# Variants of a minibinder against an F-box/kelch-repeat protein

The target is an F-box/kelch-repeat protein from Mesangiospermae, or possibly one domain of it.

Target sequence: MNLPRFLLGSSSYGEIATVAGGMDKSGRILKSAELYNSELGAWENLSDMNLSHKRCAGFFMDGKFYVVGVISSQYELLTCGEEYNMETRVWKRINNMIPVWDEPVQQRIRPSPLVAVVNNQLYAADITTSMVKKYDKNNNTWDFVKRLPVGFKSSNGWGFAFKACGDKLLVVGGHRGTDGEVIMLHSWRPEDGNGEGPEWDVLSIIERVGGFVYNCAVKGC

Starting binder sequence: MKKYDVVIPIIHAPGLTGDEYMERILSSGNESRLSSEYLDKDGVIHPSKTGDPDAKVSRETVRIN

The two are predicted to dock like this:
Amino acid sequence: MNLPRFLLGSSSYGEIATVAGGMDKSGRILKSAELYNSELGAWENLSDMNLSHKRCAGFFMDGKFYVVGVISSQYELLTCGEEYNMETRVWKRINNMIPVWDEPVQQRIRPSPLVAVVNNQLYAADITTSMVKKYDKNNNTWDFVKRLPVGFKSSNGWGFAFKACGDKLLVVGGHRGTDGEVIMLHSWRPEDGNGEGPEWDVLSIIERVGGFVYNCAVKGC
Amino acid sequence: MKKYDVVIPIIHAPGLTGDEYMERILSSGNESRLSSEYLDKDGVIHPSKTGDPDAKVSRETVRIN
């Protein structure tokens, strides 16, 4: 990156990666964004966002780059997203794109949104209600589509990663089972339907007592 | 069928739960110790290591289809 960043929104799509917002070394919450083209091996500065965003999430959908939530330069809660048009190079604000699902007292430590895109559809994991929700872009609303695996635990919303992997959604985090606490990796394919059954596949169980996860990376082989 | 690696950095802060660790870091303004993402040579963005000397990070890689 041309500018070192922390707690940024990021995404990869084909031969490009984007990073937006976050915090610099001096603690400034950033409006800036950068695009990496892996074929060119270079970072390009994008136009600034309308707001500074940290603890945000980034994703590609409909050929556009999005940044959603959560902390502004004034340390206020953000429920908005911003949409970057790659052709016009302009950011458009989308009000109330990521609603607040928990109490305001938790805002000082609120995590980045758990969002992922599969087959050009945006999903969110809501740990406080144990739901996966799907974004309805036409109405700017979220619909329940799947219950998260039973046994996940968090008092403050941290401790999970939520990513797309091909046509699947992945959930990684601390899991309380019959034999104590582990870190589990689950997958679910949204095209298999919105059944109520516990149809997450368990892909891995990691015996890491006291271990903590808040992110992961998905890399094609 | 494509195959994927899921790279999972696991933070170990002895004597603390993950929730307690995050609250300590965020409340003290030490957010830079979480250390954010880095870009690898293939254009994949990874969670970075913690800068907290009191915590250790291990990386687990899970291969999936």
């Amino acid at each position: 990156m041309n500018l070192p960043r922390f707690l940024l929104g990021s995404s990869s799509y084909g031969e490009i990666a984007t990073v937006a917002g976050g915090m610099d070394k001096s603690g400034r919450i950033l409006k800036s964004a950068e695009l990496y083209n892996s074929e060119l091996g270079a970072w390009e500065n994008l136009s600034d966002m309308n707001l500074s965003h940290k603890r945000c999430a980034g994703f590609f959908m409909d050929g556009k780059f999005y940044v959603v939530g959560v902390i502004s330069s004034q340390y206020e809660l953000l429920t908005c997203g911003e949409e970057y048009n790659m052709e016009t190079r302009v950011w458009k604000r989308i009000n109330n794109m990521i609603p607040v699902w928990d109490e305001p007292v938790q805002q000082r430590i609120r995590p980045s949104p758990l969002v992922a895109v599969v087959n050009n559809q945006l999903y969110a994991a809501d740990i406080t209600t144990s739901m996966v929700k799907k974004y309805d872009k036409n109405n700017n609303t979220w619909d329940f589509v799947k219950r998260l695996p039973v046994g996940f635990k968090s008092s403050n919303g941290w401790g999970f990663a939520f990513k797309a992997c091909g046509d699947k959604l992945l959930v990684v985090g601390g899991h309380r089972g019959t034999d104590g606490e582990v870190i589990m990796l689950h997958s679910w394919r949204p095209e298999d339907g919105n059944g109520e059954g516990p149809e997450w596949d368990v892909l891995s169980i990691i015996e890491r007592v006291g271990g903590f996860v808040y992110n992961c990376a998905v890399k094609g082989c | 069928m494509k195959k994927y690696d899921v790279v999972i950095p696991i933070i170990h802060a002895p004597g603390l739960t993950g929730d307690e660790y995050m609250e300590r870091i965020l409340s003290s303004g030490n957010e830079s110790r979480l250390s954010s993402e880095y870009l690898d040579k293939d254009g994949v963005i990874h969670p970075s290591k913690t800068g907290d000397p009191d915590a250790k990070v291990s990386r687990e890689t899970v291969r999936i289809n």

All structures and binding outcomes described here are computed, and none is measured.

## Ser32Arg

For the binder's Ser32Arg variant, predicted binding is about that of the start. Serine in this loop grazes target Phe6 and Met23, whereas the longer arginine hydrogen-bonds to the backbone of target Lys25. The bond brings no evident advantage, and the start remains the incumbent, the best design so far and the parent of the next.

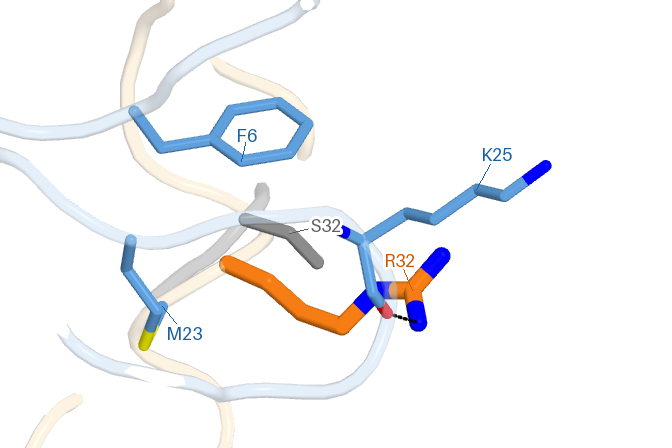
Ser32Arg, with the old side chain gray, the new one orange, and target Phe6, Met23 and Lys25 blue. Throughout, dashed lines are the polar contacts of just the one model drawn; only those that persist from model to model count as bonds in the text.

## Tyr38Lys

The expectation is that Tyr38Lys leaves binding much as it is. Neither side chain makes a lasting target contact from this position in strand 2. The incumbent stays.

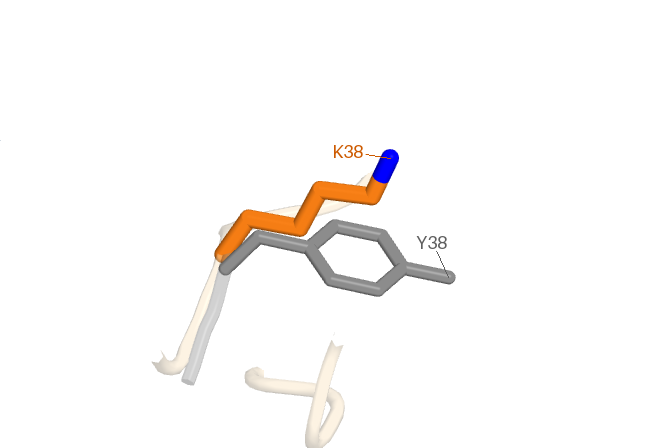
Tyr38Lys, with no target residue near enough to draw.

## Asp5Glu

With Asp5Glu, the modelled interaction is about as strong as before. Both residues pair their strand 1 backbone with target Lys219 and rest against target Cys221. Binder Glu37, Arg63 and Asn65 lose contacts at no apparent cost, and the mutation is not kept.

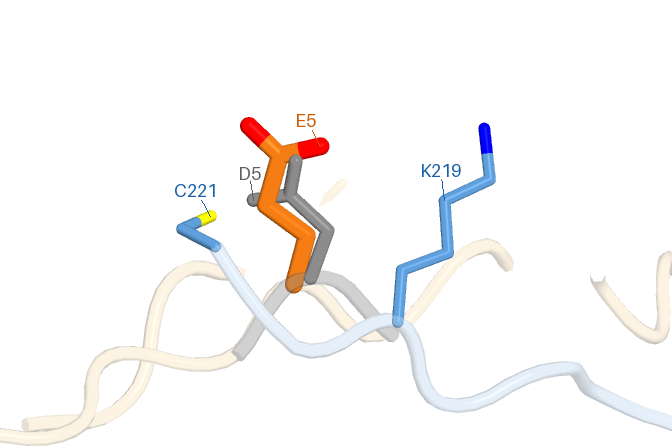
Asp5Glu beside target Lys219 and Cys221.

## Asp5Phe

For the Asp5Phe variant, predicted binding persists essentially unchanged. Phenylalanine keeps the same contacts as glutamate, with the same losses elsewhere. Since acidic and aromatic residues serve alike, this position probably works mainly through its backbone. Asp5 stays.

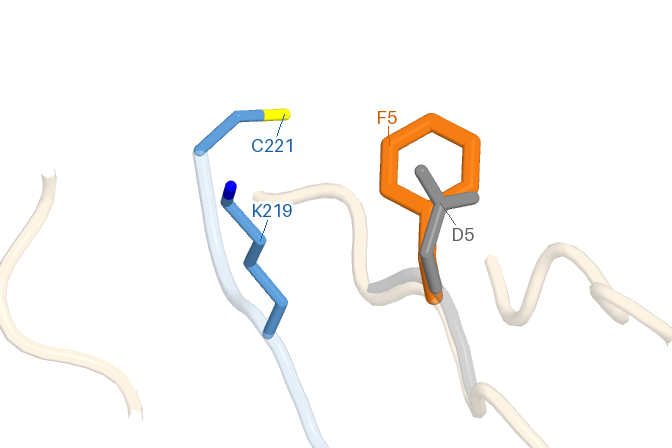
Asp5Phe beside target Lys219 and Cys221.

## Leu39Ala

The prediction is that Leu39Ala makes little difference to binding. Leucine in strand 2 lies against target Tyr36 and Trp43, while alanine retains only Trp43. The lost bulk appears dispensable, but the incumbent is not displaced.

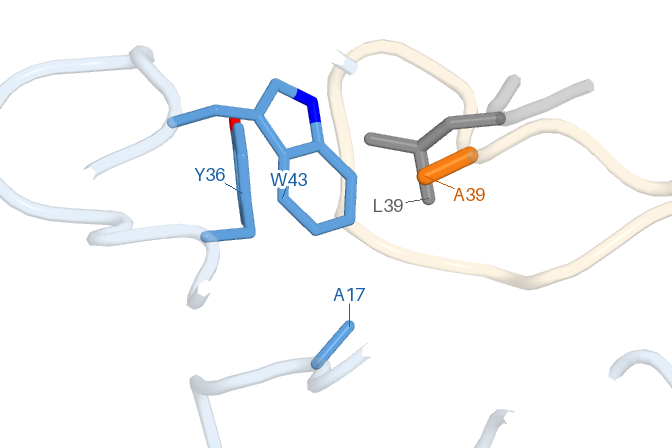
Leu39Ala with target Ala17, Tyr36 and Trp43.

## Pro9His, Gly18Ala and Ser35Pro

Due to Pro9His, Gly18Ala and Ser35Pro together, the modelled interaction is reinforced. Pro9, in strand 1, only skims the target and has no amide hydrogen to donate. His9 forms backbone hydrogen bonds with target Tyr214 and Asn215 and rests on the latter.

In the helix, Gly18 hardly reaches target Phe212, whereas alanine's methyl group meets both Phe212 and Trp158. Pro35 turns a glancing loop contact with target Tyr214 into packing. Better strand pairing and added nonpolar contact are both plausible causes, but no mutation can be credited alone. All three pass into the new incumbent.

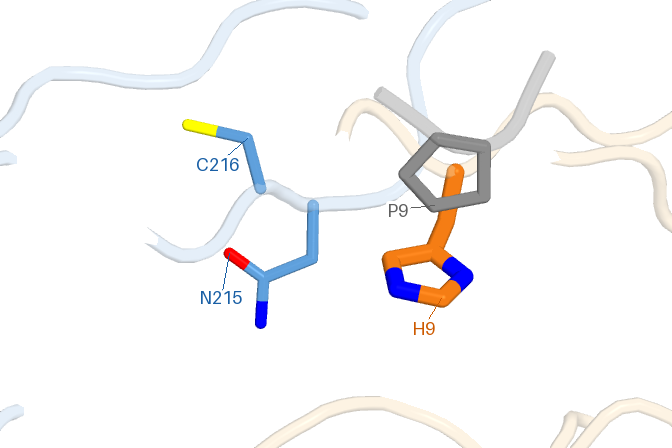
Pro9His with target Asn215 and Cys216.

## Leu39Ile

For the Leu39Ile variant, computed binding holds level. The side chain keeps target Trp43 and exchanges Tyr36 for Val19, apparently an even trade of hydrophobic surface. The incumbent keeps leucine.

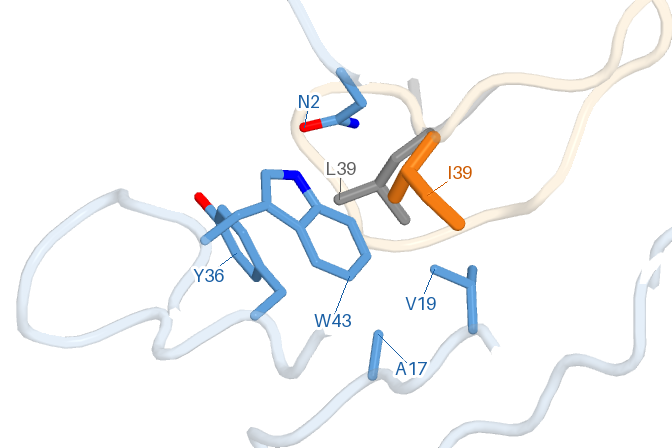
Leu39Ile among target Asn2, Ala17, Val19, Tyr36 and Trp43.

## Asp40Ser

Asp40Ser is expected to leave binding about the same. Aspartate in strand 2 forms a salt bridge with target Lys219, while serine finds no steady partner. The bridge seems to contribute little, perhaps because water competes for both charges. The incumbent stands.

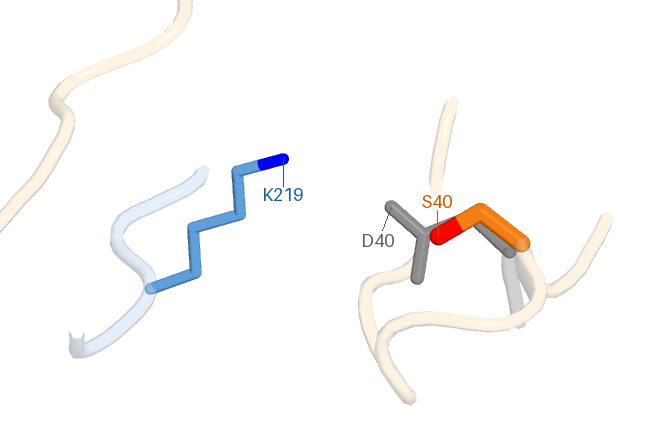
Asp40Ser near target Lys219.

## Val6Asn, Tyr21Glu and Tyr38Asn

Due to Val6Asn, Tyr21Glu and Tyr38Asn, the predicted interaction is severely undermined. Val6 in strand 1 nestles against target Leu170 and Leu185; asparagine instead meets target Cys165 and Cys221, hydrogen-bonding to the latter's backbone, and the binder shifts. Glu21 loses the helix tyrosine's packing against target Phe212, while Asn38 gives up only a faint contact with target Met1.

Putting polar groups where nonpolar surfaces meet, at positions 6 and 21, is the likeliest cause, although the effects cannot be separated. The design is set aside.

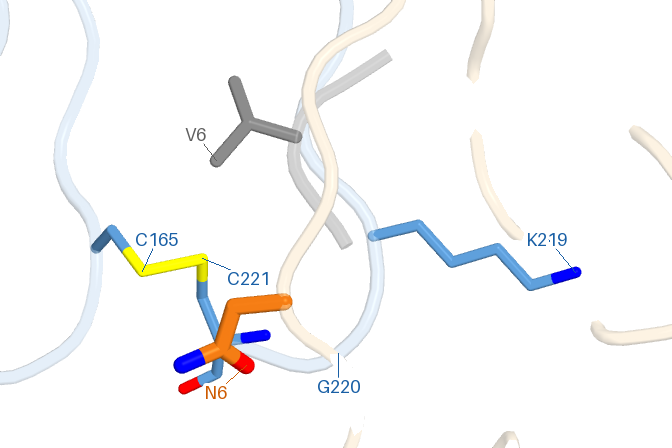
Val6Asn, with the old binder laid onto the new pose, near target Cys165, Lys219, Gly220 and Cys221.

## Val6Leu, Ala18Leu and Leu26Val

For the variant with Val6Leu, Ala18Leu and Leu26Val, predicted binding deteriorates. Leu6 keeps valine's partners and adds target Cys216, and Leu18 still meets target Trp158 and Phe212. Shortening helix residue 26 preserves contact with target Ile109 but forfeits Arg55 and Trp158.

Binder Asp19 also loses hydrogen bonds to the target backbone from Asn156 to Trp158, though it gains one to Ser155. Redistributing bulk may seat the helix less well, but no single mutation is shown to be responsible. None is kept.

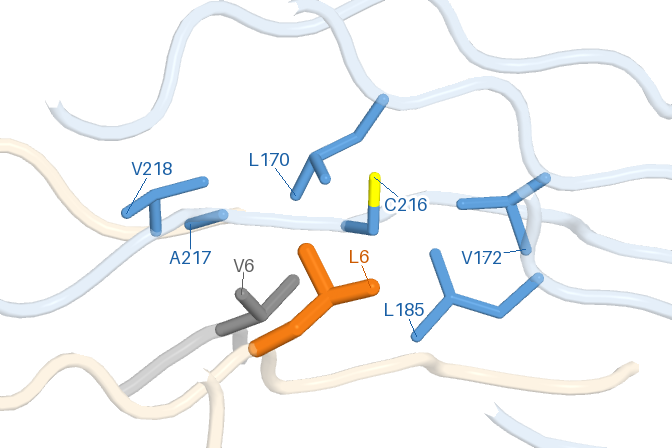
Val6Leu among target Leu170, Val172, Leu185, Cys216, Ala217 and Val218.

## Tyr38Lys on the current incumbent

The prediction is that Tyr38Lys strengthens binding here. Tyrosine and lysine both merely brush target Met1, so the contacts do not explain the gain. The same mutation is neutral in the starting binder, which suggests a dependence on context. Lys38 joins the incumbent.

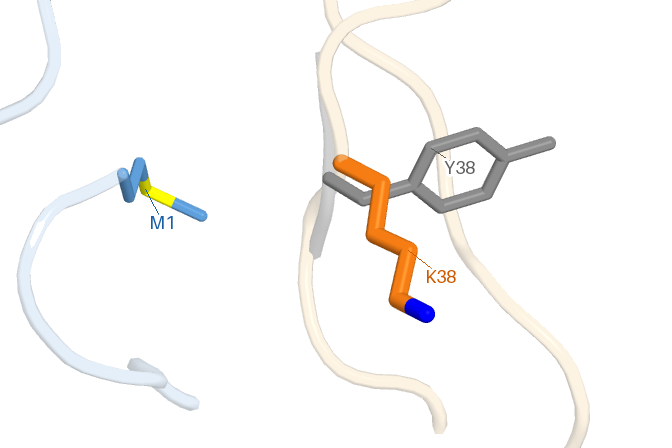
Tyr38Lys near target Met1.

## Lys2Phe

With Lys2Phe, the computed strength of the interaction is largely undisturbed. Lysine near the binder's amino terminus has no stable partner, and phenylalanine only grazes target Cys221, probably burying little of its ring. Lys2 stays.

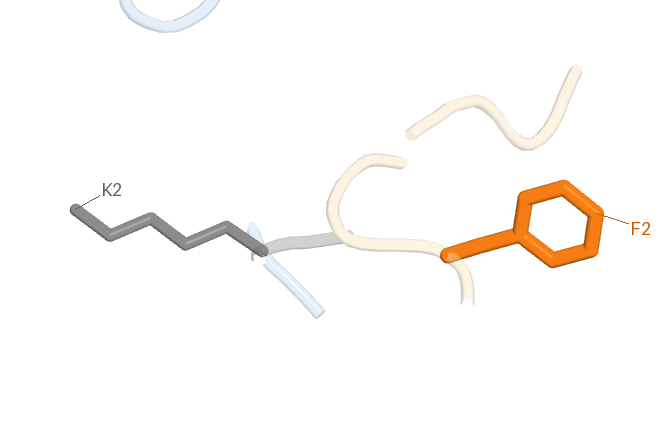
Lys2Phe, with the old binder laid onto the new pose and no target residue near enough to draw.

## Asp19Asn

For the Asp19Asn variant, predicted binding scarcely changes. On the helix, asparagine preserves aspartate's hydrogen bonds to target Ser154 and the Trp158 backbone, and still lies against Asn156. Bonds to the backbones of target Ser155 and Asn156 disappear, so neither the charge nor the full network seems essential. The incumbent is retained.

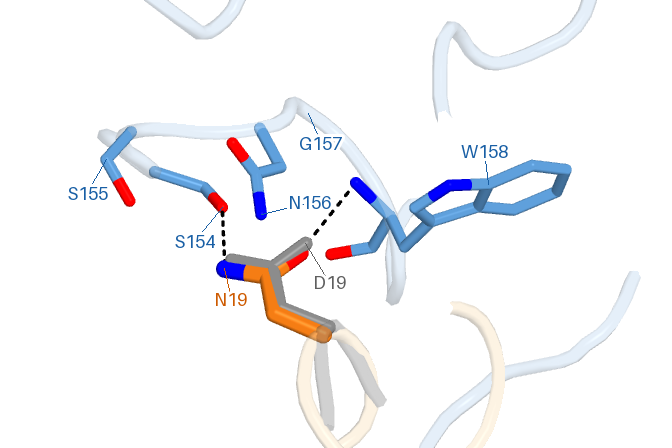
Asp19Asn beside the target loop from Ser154 to Trp158.

## Asn65Asp

Asn65Asp is expected to have little effect on binding. The binder's terminal residue loses its backbone hydrogen bond to target Lys168, which suggests that this link bears little load. The mutation is dropped.

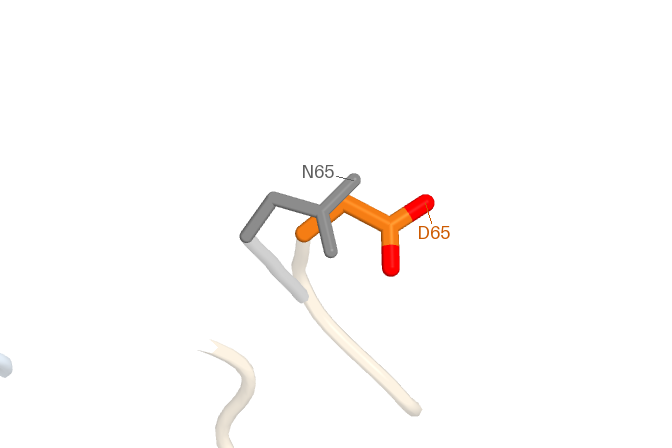
Asn65Asp, with no target residue within drawing range.

## Pro47Val

Due to Pro47Val, the modelled interaction is reinforced. Direct contact actually diminishes: proline in strand 3 sits against target Tyr214, whereas valine only skirts Tyr214 and Asn215.

Elsewhere some contacts lapse, but new hydrogen bonds join binder His9 to target Asn215, the binder Pro35 backbone to target Tyr214, and binder Glu37 to the target Leu7 backbone. Valine suits a strand better than proline and may let these residues settle into place. This design becomes the incumbent.

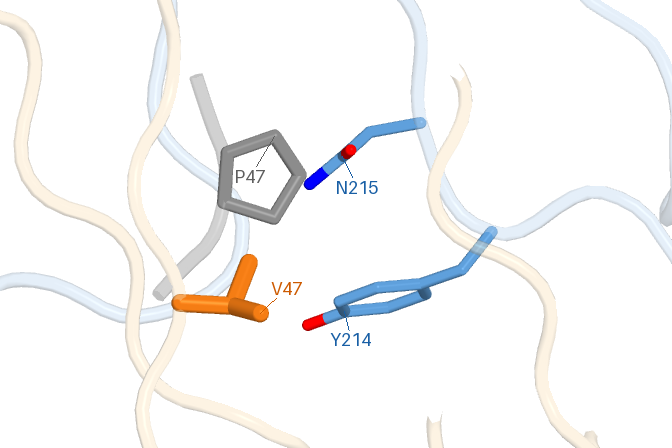
Pro47Val with target Tyr214 and Asn215.

## Ile10Val, Asp19Glu and Leu39Ile

For the variant with Ile10Val, Asp19Glu and Leu39Ile, predicted binding remains comparable. Val10 in strand 1 keeps target Ile183, Gly211 and Phe212 and adds Val209. Glu19 still engages target Ser154 and Asn156 but loses much of aspartate's bonding to the loop backbone. Ile39 extends its packing to target Met1 and Leu8.

Each mutation conserves chemical character, although opposing effects could be cancelling. The incumbent stays.

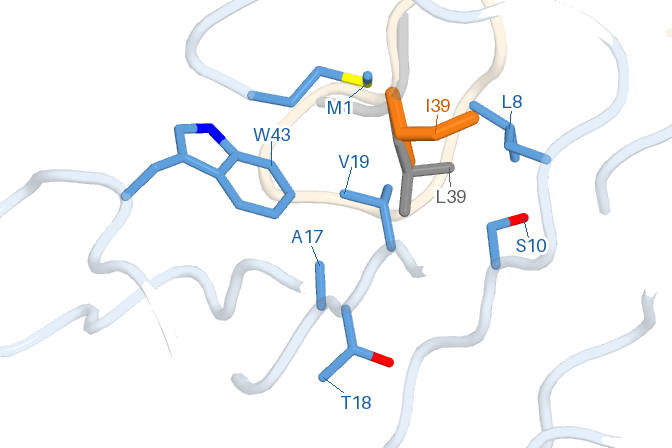
Leu39Ile among target Met1, Leu8, Ser10, Ala17, Thr18, Val19 and Trp43.

## Glu23Asp, Pro35Thr and Ile45Leu

The expectation is that Glu23Asp, Pro35Thr and Ile45Leu together weaken binding greatly. Helix residue 23 touches target Ile109 in either form. Thr35, however, loses proline's packing and backbone hydrogen bond with target Tyr214 and only brushes Phe6. In strand 3, Ile45 fits against target Asn215 and Ala217, while leucine makes just marginal contact with Leu8 and Asn215.

The losses at positions 35 and 45 are the more likely causes, though neither is isolated. The design is not carried forward.

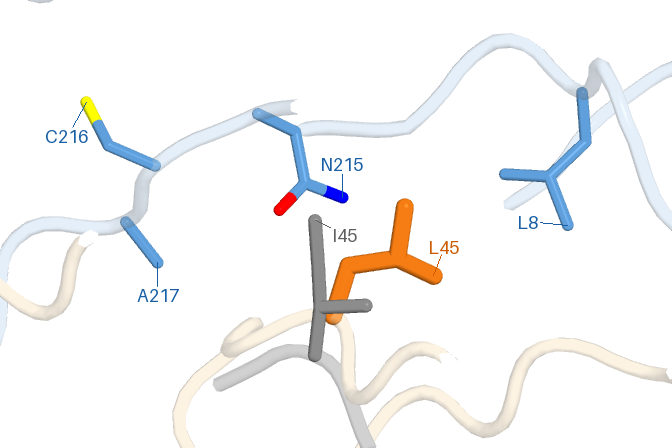
Ile45Leu with target Leu8, Asn215, Cys216 and Ala217.

## Met22Ile

Due to Met22Ile, the predicted interaction is undermined. Both residues contact target Trp158, but binder Leu26 now loses that ring, and binder Asp19 loses its bond to the target Gly157 backbone. The salt bridge from binder Glu60 to target Arg208 also goes, while one forms from binder Glu31 to target Arg55.

Isoleucine branches close to the backbone and may fit this helix face less readily than flexible methionine. Met22 stays.

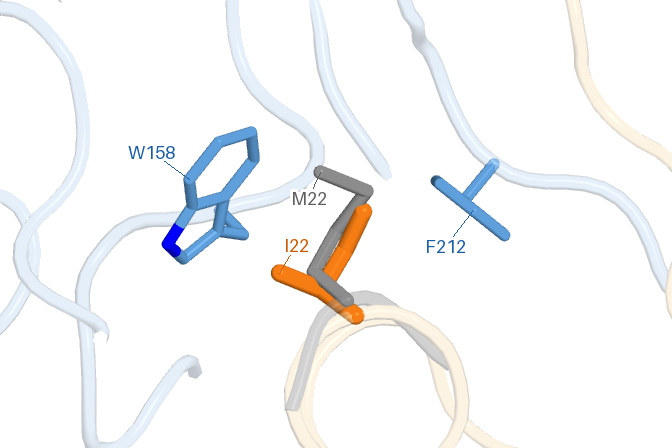
Met22Ile with target Trp158 and Phe212.

## The best design

The best design carries Pro9His, Gly18Ala, Ser35Pro, Tyr38Lys and Pro47Val. It is predicted to bind far better than the start, and its interface is modelled with confidence.

Its sequence: MKKYDVVIHIIHAPGLTADEYMERILSSGNESRLPSEKLDKDGVIHVSKTGDPDAKVSRETVRIN

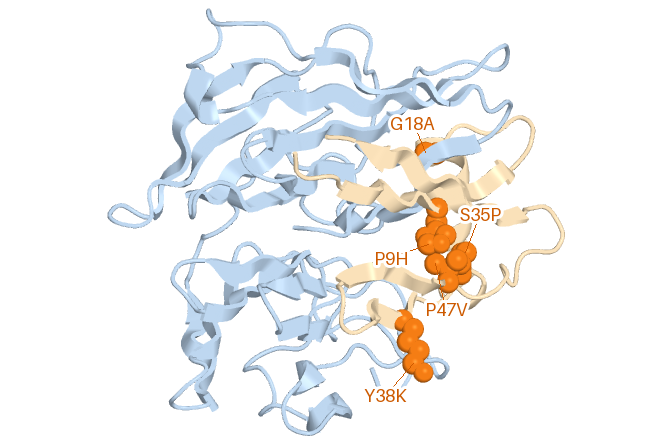
The final complex, with the target pale blue, the binder pale orange and side chains that differ from the start as orange spheres.

## What the target wants from a binder

The predictions favor a first strand whose backbone, at positions 5, 7, 9 and 11, pairs with the target between Phe212 and Lys219. The intervening binder residues Val6, Ile8 and Ile10 offer aliphatic side chains to a target surface that includes Val172, Ile183 and Leu185.

On the helix, they favor small Ala18, aromatic Tyr21, flexible Met22 and the reach of Leu26 around target Trp158 and Phe212, with a hydrogen-bonding side chain at position 19. Further along the binder, they favor Pro35 against target Tyr214, Ile45 against target Asn215 and Ala217, valine at 47 and, for unclear reasons, lysine at 38. Binder positions 2, 5, 32, 39, 40 and 65 tolerate the replacements tried.

The predictions disfavor isoleucine at 22 and proline at 47. On the less certain evidence of combined mutations, they also argue against proline at 9, polar replacements at 6 and 21, a bulky residue at 18, a shortened one at 26, and loosened packing at 35 and 45.